Side-chain swaps in a minibinder against a Nitrososphaerota peptidase

This site on a peptidase from Nitrososphaerota mixes aliphatic and aromatic side chains with acidic ones, spread across helices, strands and loops. A binder has to cover the nonpolar surface while leaving the charged groups either water or a polar partner.

Target sequence: MVSSIRLNGDKVESLTFLAKDSLPWESCALLLGGTSTENLDEIIVSDVITVKNSDSSPVSFSIDPDDLINAYRVSEARNLQVVGIFHSHPAEPFPSSTDKKYMKINPVVWLIYSTVTNESRAYIFEDKLKEVQLRVTV

Starting minibinder, 68 residues: MNEYNLDGLSEKNLEQMLRIADIFLYLASKKYGDVDDEQFNKFVKRMKELFKEAKKEYKKYKKKKKKQ

Co-folded model of the target and the binder:
């Protein structure tokens, strides 16, 4: 049962920059990593695959198919897994009721950043929605 | 026609990738679902092509399992 997710501070900075650069629109990324060998309830993020930014339009899209394929190629080449997604909200960093439907279909961690409060929180839906401890490391 | 190369992906990862694709379609649709937007329509078309190529890849996995 996942209880925590660990990210390096430079990954957090990259995701925060992506979210702010995407305003007023929501942004997305994929989190690659695996389970800690020292703590089976902790996920360690090793890499982040962000959306392509091909222009400065206020309309930005989610991860496209080339980004998805690249994420899974990287994951197989490095023996990693897609362990989570990143998603920014222009509101509180909580999943919506409709978000929960999609969390159920693939139980990965959802890392949610609020562009209003500048907070990040992490959630997973296993049997029910649970908050996961976010640990930021050096 | 823009085909995606899915050769070498494990069946497990291909399945997860498609479920993740559905999540990102949902997230984009929240943003643009009621707006006639050229970039969003192009994104949806590209995602549909990914699902089409994945169907071809599933046929390869089924053939391999029968031979083994």
């Amino acid at each position: 049962m996942v209880s925590s997710i660990r990210l390096n501070g430079d990954k957090v900075e990259s995701l925060t920059f992506l979210a702010k650069d995407s305003l007023p629109w929501e942004s997305c990324a994929l989190l690659l990593g695996g389970t800690s060998t020292e703590n089976l309830d902790e996920i360690i993020v090793s890499d982040v695959i962000t959306v392509k930014n091909s222009d400065s339009s206020p309309v930005s899209f989610s991860i496209d198919p080339d980004d998805l394929i690249n994420a899974y190629r990287v994951s197989e080449a490095r023996n990693l897994q897609v362990v989570g997604i990143f998603h920014s909200h222009p509101a509180e960093p909580f999943p919506s009721s409709t978000d929960k439907k999609y969390m159920k279909i693939n139980p990965v961690v959802w890392l949610i950043y609020s562009t209003v409060t500048n907070e990040s929180r992490a959630y997973i839906f296993e049997d029910k929605l649970k908050e996961v401890q976010l640990r930021v490391t050096v | 026609m823009n085909e995606y190369n899915l050769d070498g992906l494990s069946e497990k990862n291909l399945e997860q990738m498609l479920r993740i694709a559905d999540i990102f379609l949902y997230l984009a649709s929240k943003k643009y679902g009621d707006v006639d937007d050229e970039q969003f329509n192009k994104f949806v078309k590209r995602m549909k092509e990914l699902f089409k190529e994945a169907k071809k890849e599933y046929k390869k996995y089924k053939k391999k399992k029968k031979k083994q």

The binder meets the site with an N-terminal loop and two helices. Every structure and binding outcome here comes from computation, not experiment. Each mutant is compared with the reference, meaning the best design up to that point.

1. The M17I/Q39E mutant is assessed against the reference, and its predicted binding is far worse. Met17, on binder helix 1, lies against target Leu68, Ile69 and Tyr72, whereas Ile17 reaches only Tyr72. On helix 2, Glu39 meets target Ser56, where Gln39 grazes Val59 and Phe61. The shorter, branched isoleucine may fill the nonpolar patch poorly, although neither swap is tested alone.

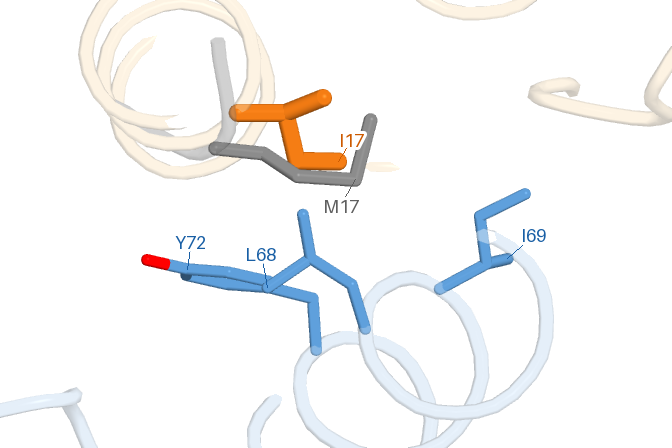
M17I beside target Leu68, Ile69 and Tyr72, with the old side chain gray, the new one orange and target residues blue. Only one of the repeated predictions is pictured each time, with dashes for its possible hydrogen bonds; the text goes by what most predictions agree on, which may be fewer bonds.

2. With D7V/M17E/R46F, predicted binding drops sharply. In the reference, the binder's Asp7 backbone hydrogen-bonds to target Arg73, Met17 covers the nonpolar patch, and Arg46 on helix 2 pairs with target Asp64 and Asp66. The mutant cannot be placed reliably, so its contacts are unknown. The cost of burying a carboxylate at position 17 is one plausible cause.

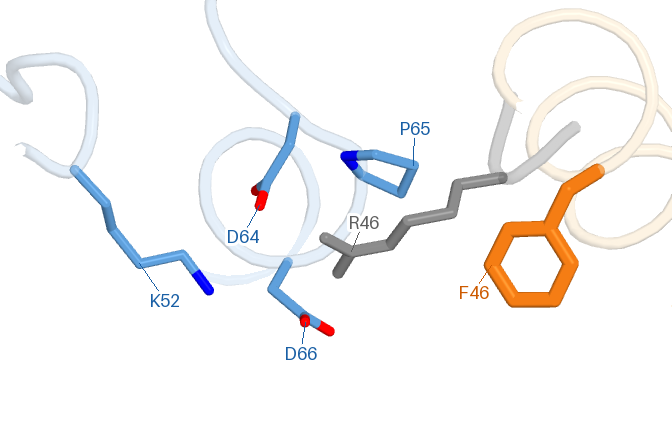
R46F, with the mutant overlaid on the earlier pose, near target Lys52, Asp64, Pro65 and Asp66.

3. The binder bearing K30R/K31R/R46E is predicted to engage the target less tightly than the reference does. On helix 1, Arg30 preserves the salt bridge to target Asp99, but Arg31 gives up the lysine's hold on target Trp25 and Glu26. Glu46 still touches target Pro65 but no longer pairs with Asp64 and Asp66, which probably repel it.

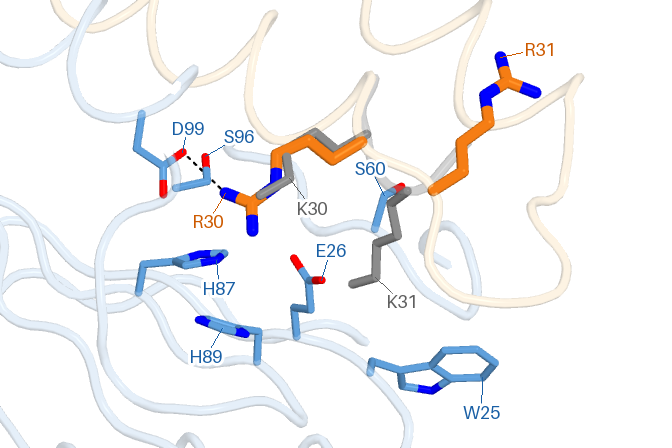
K31R and K30R near target Trp25, Glu26, His87 and Asp99.

4. The I20F/I23V mutant performs like the reference in the predictions and is not kept. Ile20 on binder helix 1 touches target Leu68, while Phe20 instead reaches Leu30, Val82, Ile85, Asn106 and Val108. Val23 retains the isoleucine's contacts with target Tyr102 and Trp110. There appears to be room for a ring at position 20, but the pair brings no net benefit.

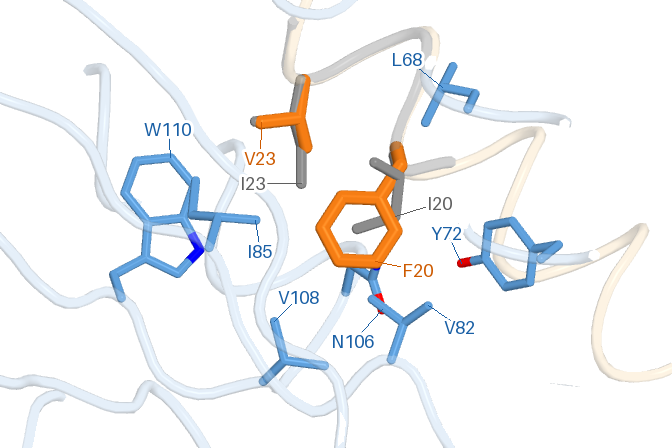
I20F and I23V among target Leu68, Val82, Ile85, Asn106, Val108 and Trp110.

5. The predicted effect of Y32M/F51K on binding is favorable, and this mutant becomes the reference. Tyr32 on binder helix 1 rests against target Trp25 and Phe61, whereas Met32 has no lasting contact. Position 51 on helix 2 has none before or after. Elsewhere, binder Lys30 gains a hydrogen bond to target His87, Lys31 meets target Phe61, and Leu50 meets target Leu68. The benefit may be indirect, since contacts at the swapped positions do not explain it.

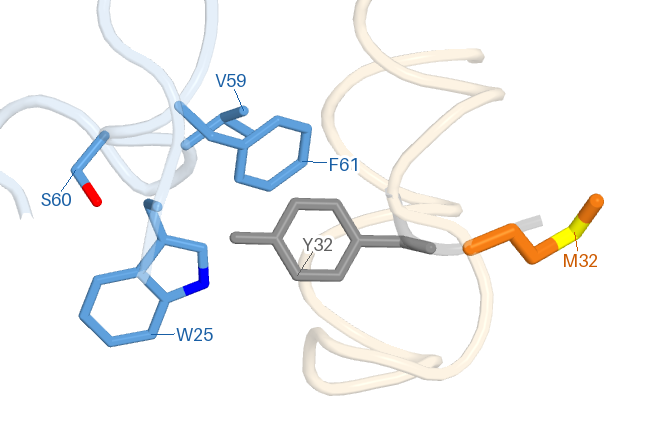
Y32M near target Trp25, Val59, Ser60 and Phe61.

6. If Q16N/K31I is introduced, the reference is expected to remain the better binder. Gln16 on binder helix 1 hydrogen-bonds to target Tyr72 and the Val82 backbone, while the shorter Asn16 stays with Tyr72 but loses Val82. Ile31 lies against target Trp25, Glu26 and Phe61 without the lysine's hydrogen bonds to the Glu26 and Phe61 backbones. Either loss could leave backbone groups short of a partner.

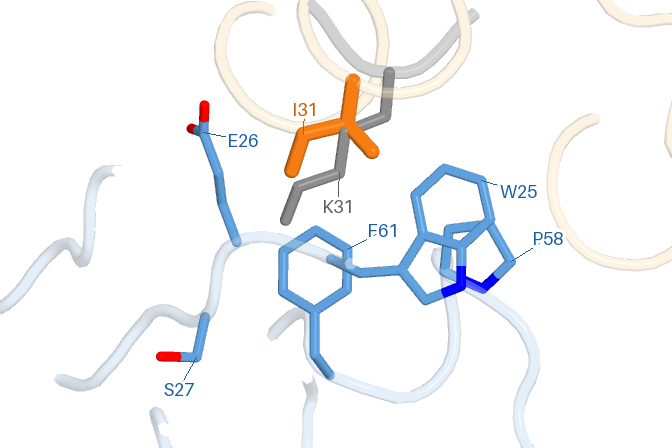
K31I near target Trp25, Glu26 and Phe61.

7. Set against the reference, M17R/F43Q is predicted to bind far worse. Arg17 keeps the methionine's contact with target Tyr72 and forms a salt bridge with Glu76, but leaves Leu68. On helix 2, Gln43 only brushes target Ser62 and Ile63, where Phe43 rests on Ser62. The binder shifts, and its Asp7 and Ser10 lose hydrogen bonds to target Arg73 and Glu76, respectively. The new charge pair apparently cannot repay this disruption.

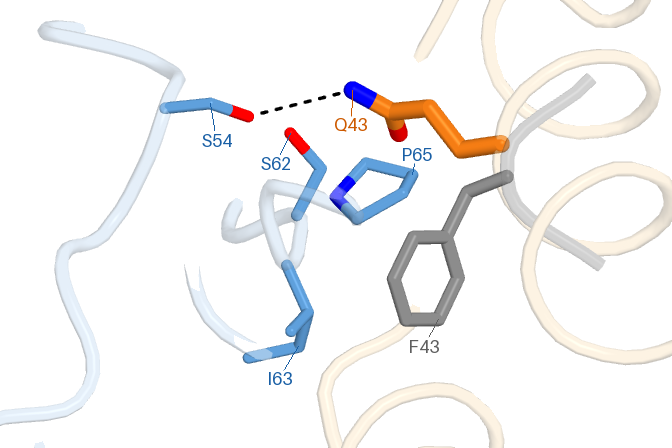
F43Q, with the old binder overlaid on the new pose, near target Ser54, Ser62, Ile63 and Pro65.

8. Making S10A/F43L lowers predicted binding steeply. Ser10 in the binder's loop hydrogen-bonds to target Glu76 through both backbone and hydroxyl, whereas Ala10 hardly meets it. Leu43 only skims target Ser62 and Ile63, losing the ring's firmer contact with Ser62. Both swaps loosen a contact, and their shares of the loss cannot be separated.

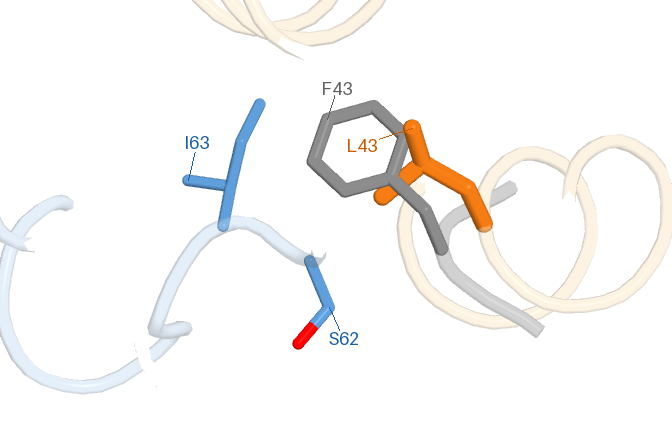
F43L, with the old binder overlaid on the new pose, beside target Ser62 and Ile63.

9. The binder bearing R19K/R46Y is modelled as engaging the target about as tightly as the reference, which stays in place. Lys19 on helix 1 remains against target Ile105 and Asn106 but lacks the arginine's hydrogen bond to the Ile105 backbone. Tyr46 keeps contact with target Pro65 and forfeits the salt bridges to Asp64 and Asp66. Those bridges thus seem dispensable here, suggesting that any harm from Glu46 goes beyond their loss.

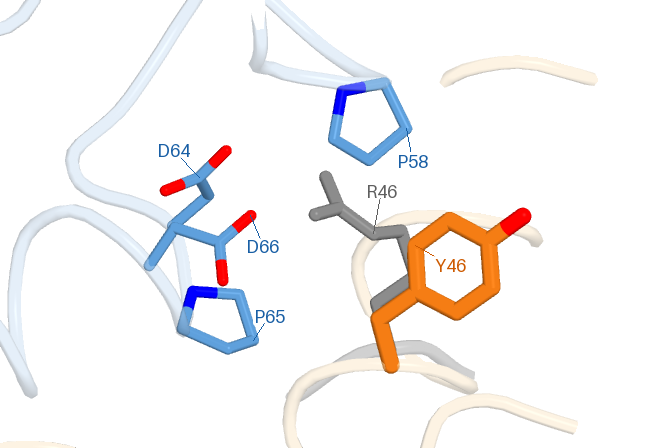
R46Y near target Pro58, Asp64, Pro65 and Asp66.

10. The D7A/D34E/K42V mutant roughly matches the reference in computed binding and is not carried forward. Ala7 holds target Arg73 through its backbone just as Asp7 does, which probably explains why the side chain can change. Glu34 on helix 1, like the aspartate, only grazes target Trp25. Val42 on helix 2 reaches target Pro58, where Lys42 has no stable partner, without evident gain.

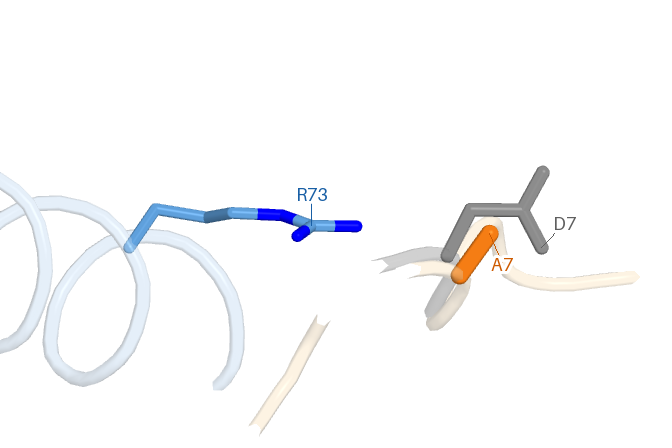
D7A beside target Arg73.

11. For L6N/F43M/L50R, the predicted effect is strongly unfavorable. In the reference, binder Leu6 covers target Ile69, Phe43 meets target Ser62, and Leu50 covers target Pro65, Leu68 and Ile69. No dependable arrangement emerges for the mutant. Replacing both leucines with polar or charged residues plausibly spoils the nonpolar cover around Ile69, though Met43 may also contribute.

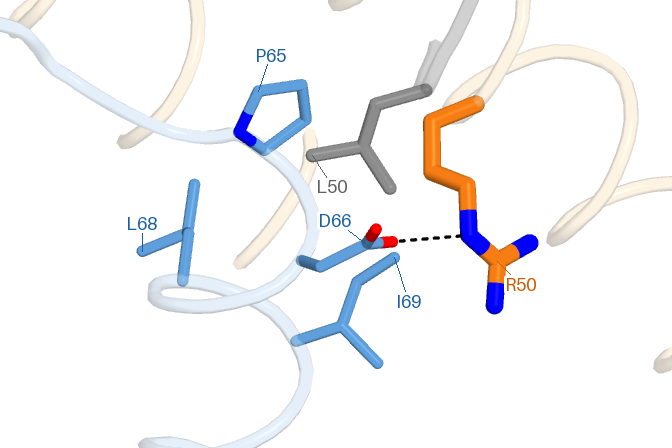
L50R near target Pro65, Asp66, Leu68 and Ile69.

12. With E3L/N13S/F24L in place, the reference is predicted to be outperformed, and all three swaps are carried forward. On helix 1, Phe24 contacts target Cys28, Leu30, Ser62, Ile63 and Ile85, while the smaller Leu24 settles against Ile63 and Leu68. Ser13 keeps the asparagine's contact with target Tyr72 and hydrogen bond to Glu76. Loop position 3 makes no persistent contact either way, and the binder's Asp34 backbone gains a hydrogen bond to target Trp25. Leucine may let the helix seat better, but no single swap can be credited.

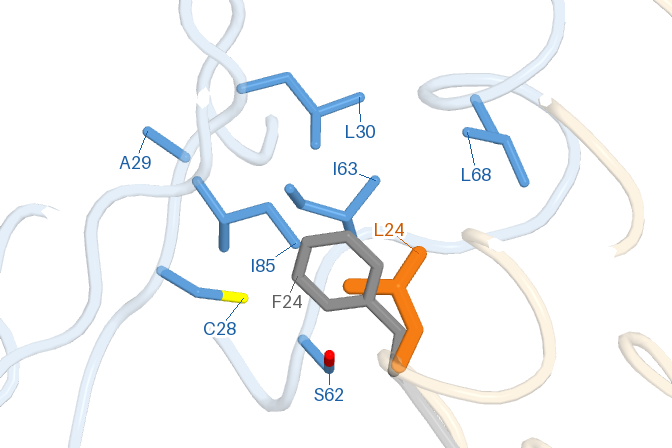
F24L among target Cys28, Leu30, Ile63, Leu68 and Ile85.

13. The K12M/L27M/R46E mutant is compared with the new reference, and its computed binding is far worse. Beforehand, binder Lys12 grazes target Gln81, Leu27 sits against target His87 and Trp110, and Arg46 pairs with target Asp64 and Asp66. The mutant's placement is too uncertain to give contacts. Repulsion of Glu46 would fit mutant 3, although the methionines on helix 1 may add to the loss.

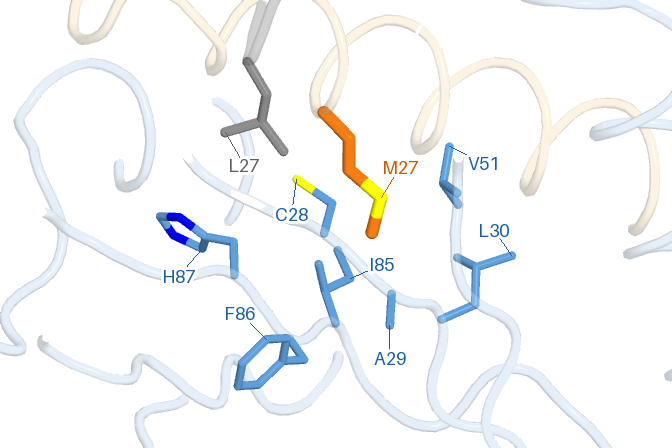
L27M near target Cys28, Leu30, Ile85 and His87.

14. Introducing L27F/L50Y lowers predicted binding. Phe27 adds target Cys28 and Ile85 to the leucine's His87 and Trp110, and Tyr50 adds target Leu68 to Pro65 and Ile69. However, binder Leu24 loses target Leu68, and binder Ala28 loses target Phe61. The larger rings may gain their contacts at the expense of the surrounding fit.

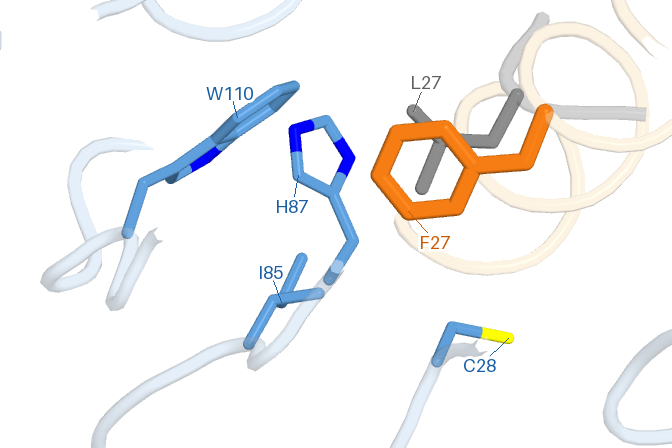
L27F among target Cys28, Ile85, His87 and Trp110.

15. The binder bearing K31I/L50G is expected to hold the target far less tightly than the reference does. Ile31 touches target Glu26 and Phe61 but again lacks the lysine's hydrogen bonds to their backbones. Gly50 loses the leucine's contacts with target Pro65 and Ile69, and glycine also tends to destabilize helices. This may explain why the loss exceeds that of mutant 6, although the backgrounds differ.

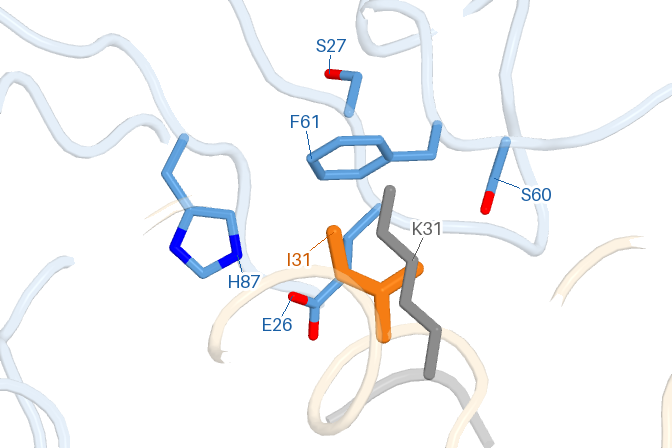
K31I near target Glu26, Ser27, Ser60, Phe61 and His87.

16. The Q16I/F40Y mutant underperforms the reference in predicted binding. Ile16 still lies against target Tyr72 but loses the glutamine's contact with Asn106 and its hydrogen bonds to Tyr72 and the Val82 backbone. On helix 2, Tyr40 rests on target Phe61, which Phe40 only brushes. Together with mutant 6, this suggests that position 16 benefits from both the length and the amide of glutamine.

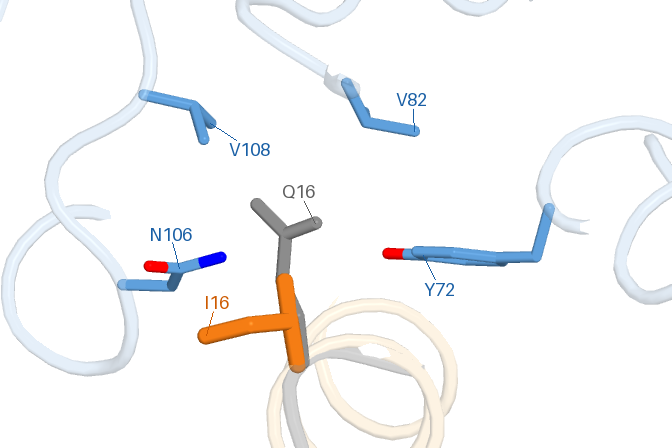
Q16I near target Tyr72, Val82, Asn106 and Val108.

The best design overall is mutant 12, which carries E3L/N13S/F24L/Y32M/F51K relative to the start. It is predicted to bind better than the starting design, and its interface is modelled with confidence.

Final sequence: MNLYNLDGLSEKSLEQMLRIADILLYLASKKMGDVDDEQFNKFVKRMKELKKEAKKEYKKYKKKKKKQ

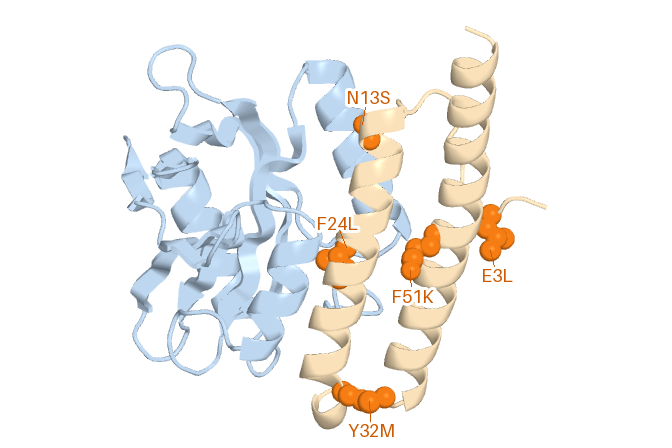
The whole final complex, with the target pale blue, the binder pale orange and the side chains that differ from the start as orange spheres.

Because every mutant combines swaps, the preferences at single positions remain inferences. The predictions favor moderately sized nonpolar side chains over target Pro65, Leu68, Ile69 and Tyr72, supplied by binder Leu6, Met17, Ile20, Leu24 and Leu50. They also favor Leu27 against target His87 and Trp110, and Phe43 on the target loop around Ser62. Every mutant that replaces Met17 or Phe43 fares far worse.

Around this core, the predictions favor polar groups of the right reach: binder Ser10 and a small polar residue at 13 for target Glu76, Gln16 for target Tyr72 and Val82, and Lys31 for the target backbone at Glu26 and Phe61. Binder Tyr26 and Lys30 partner target Asp99, though the need for those contacts is untested. Positions 7, 19, 20, 23, 34 and 42 tolerate some change, and position 46 accepts arginine or tyrosine. The predictions argue against charge at 17 or 50, glycine at 50, an acid at 46, isoleucine at 16 or 31, and aromatic rings at 27 and 50 together.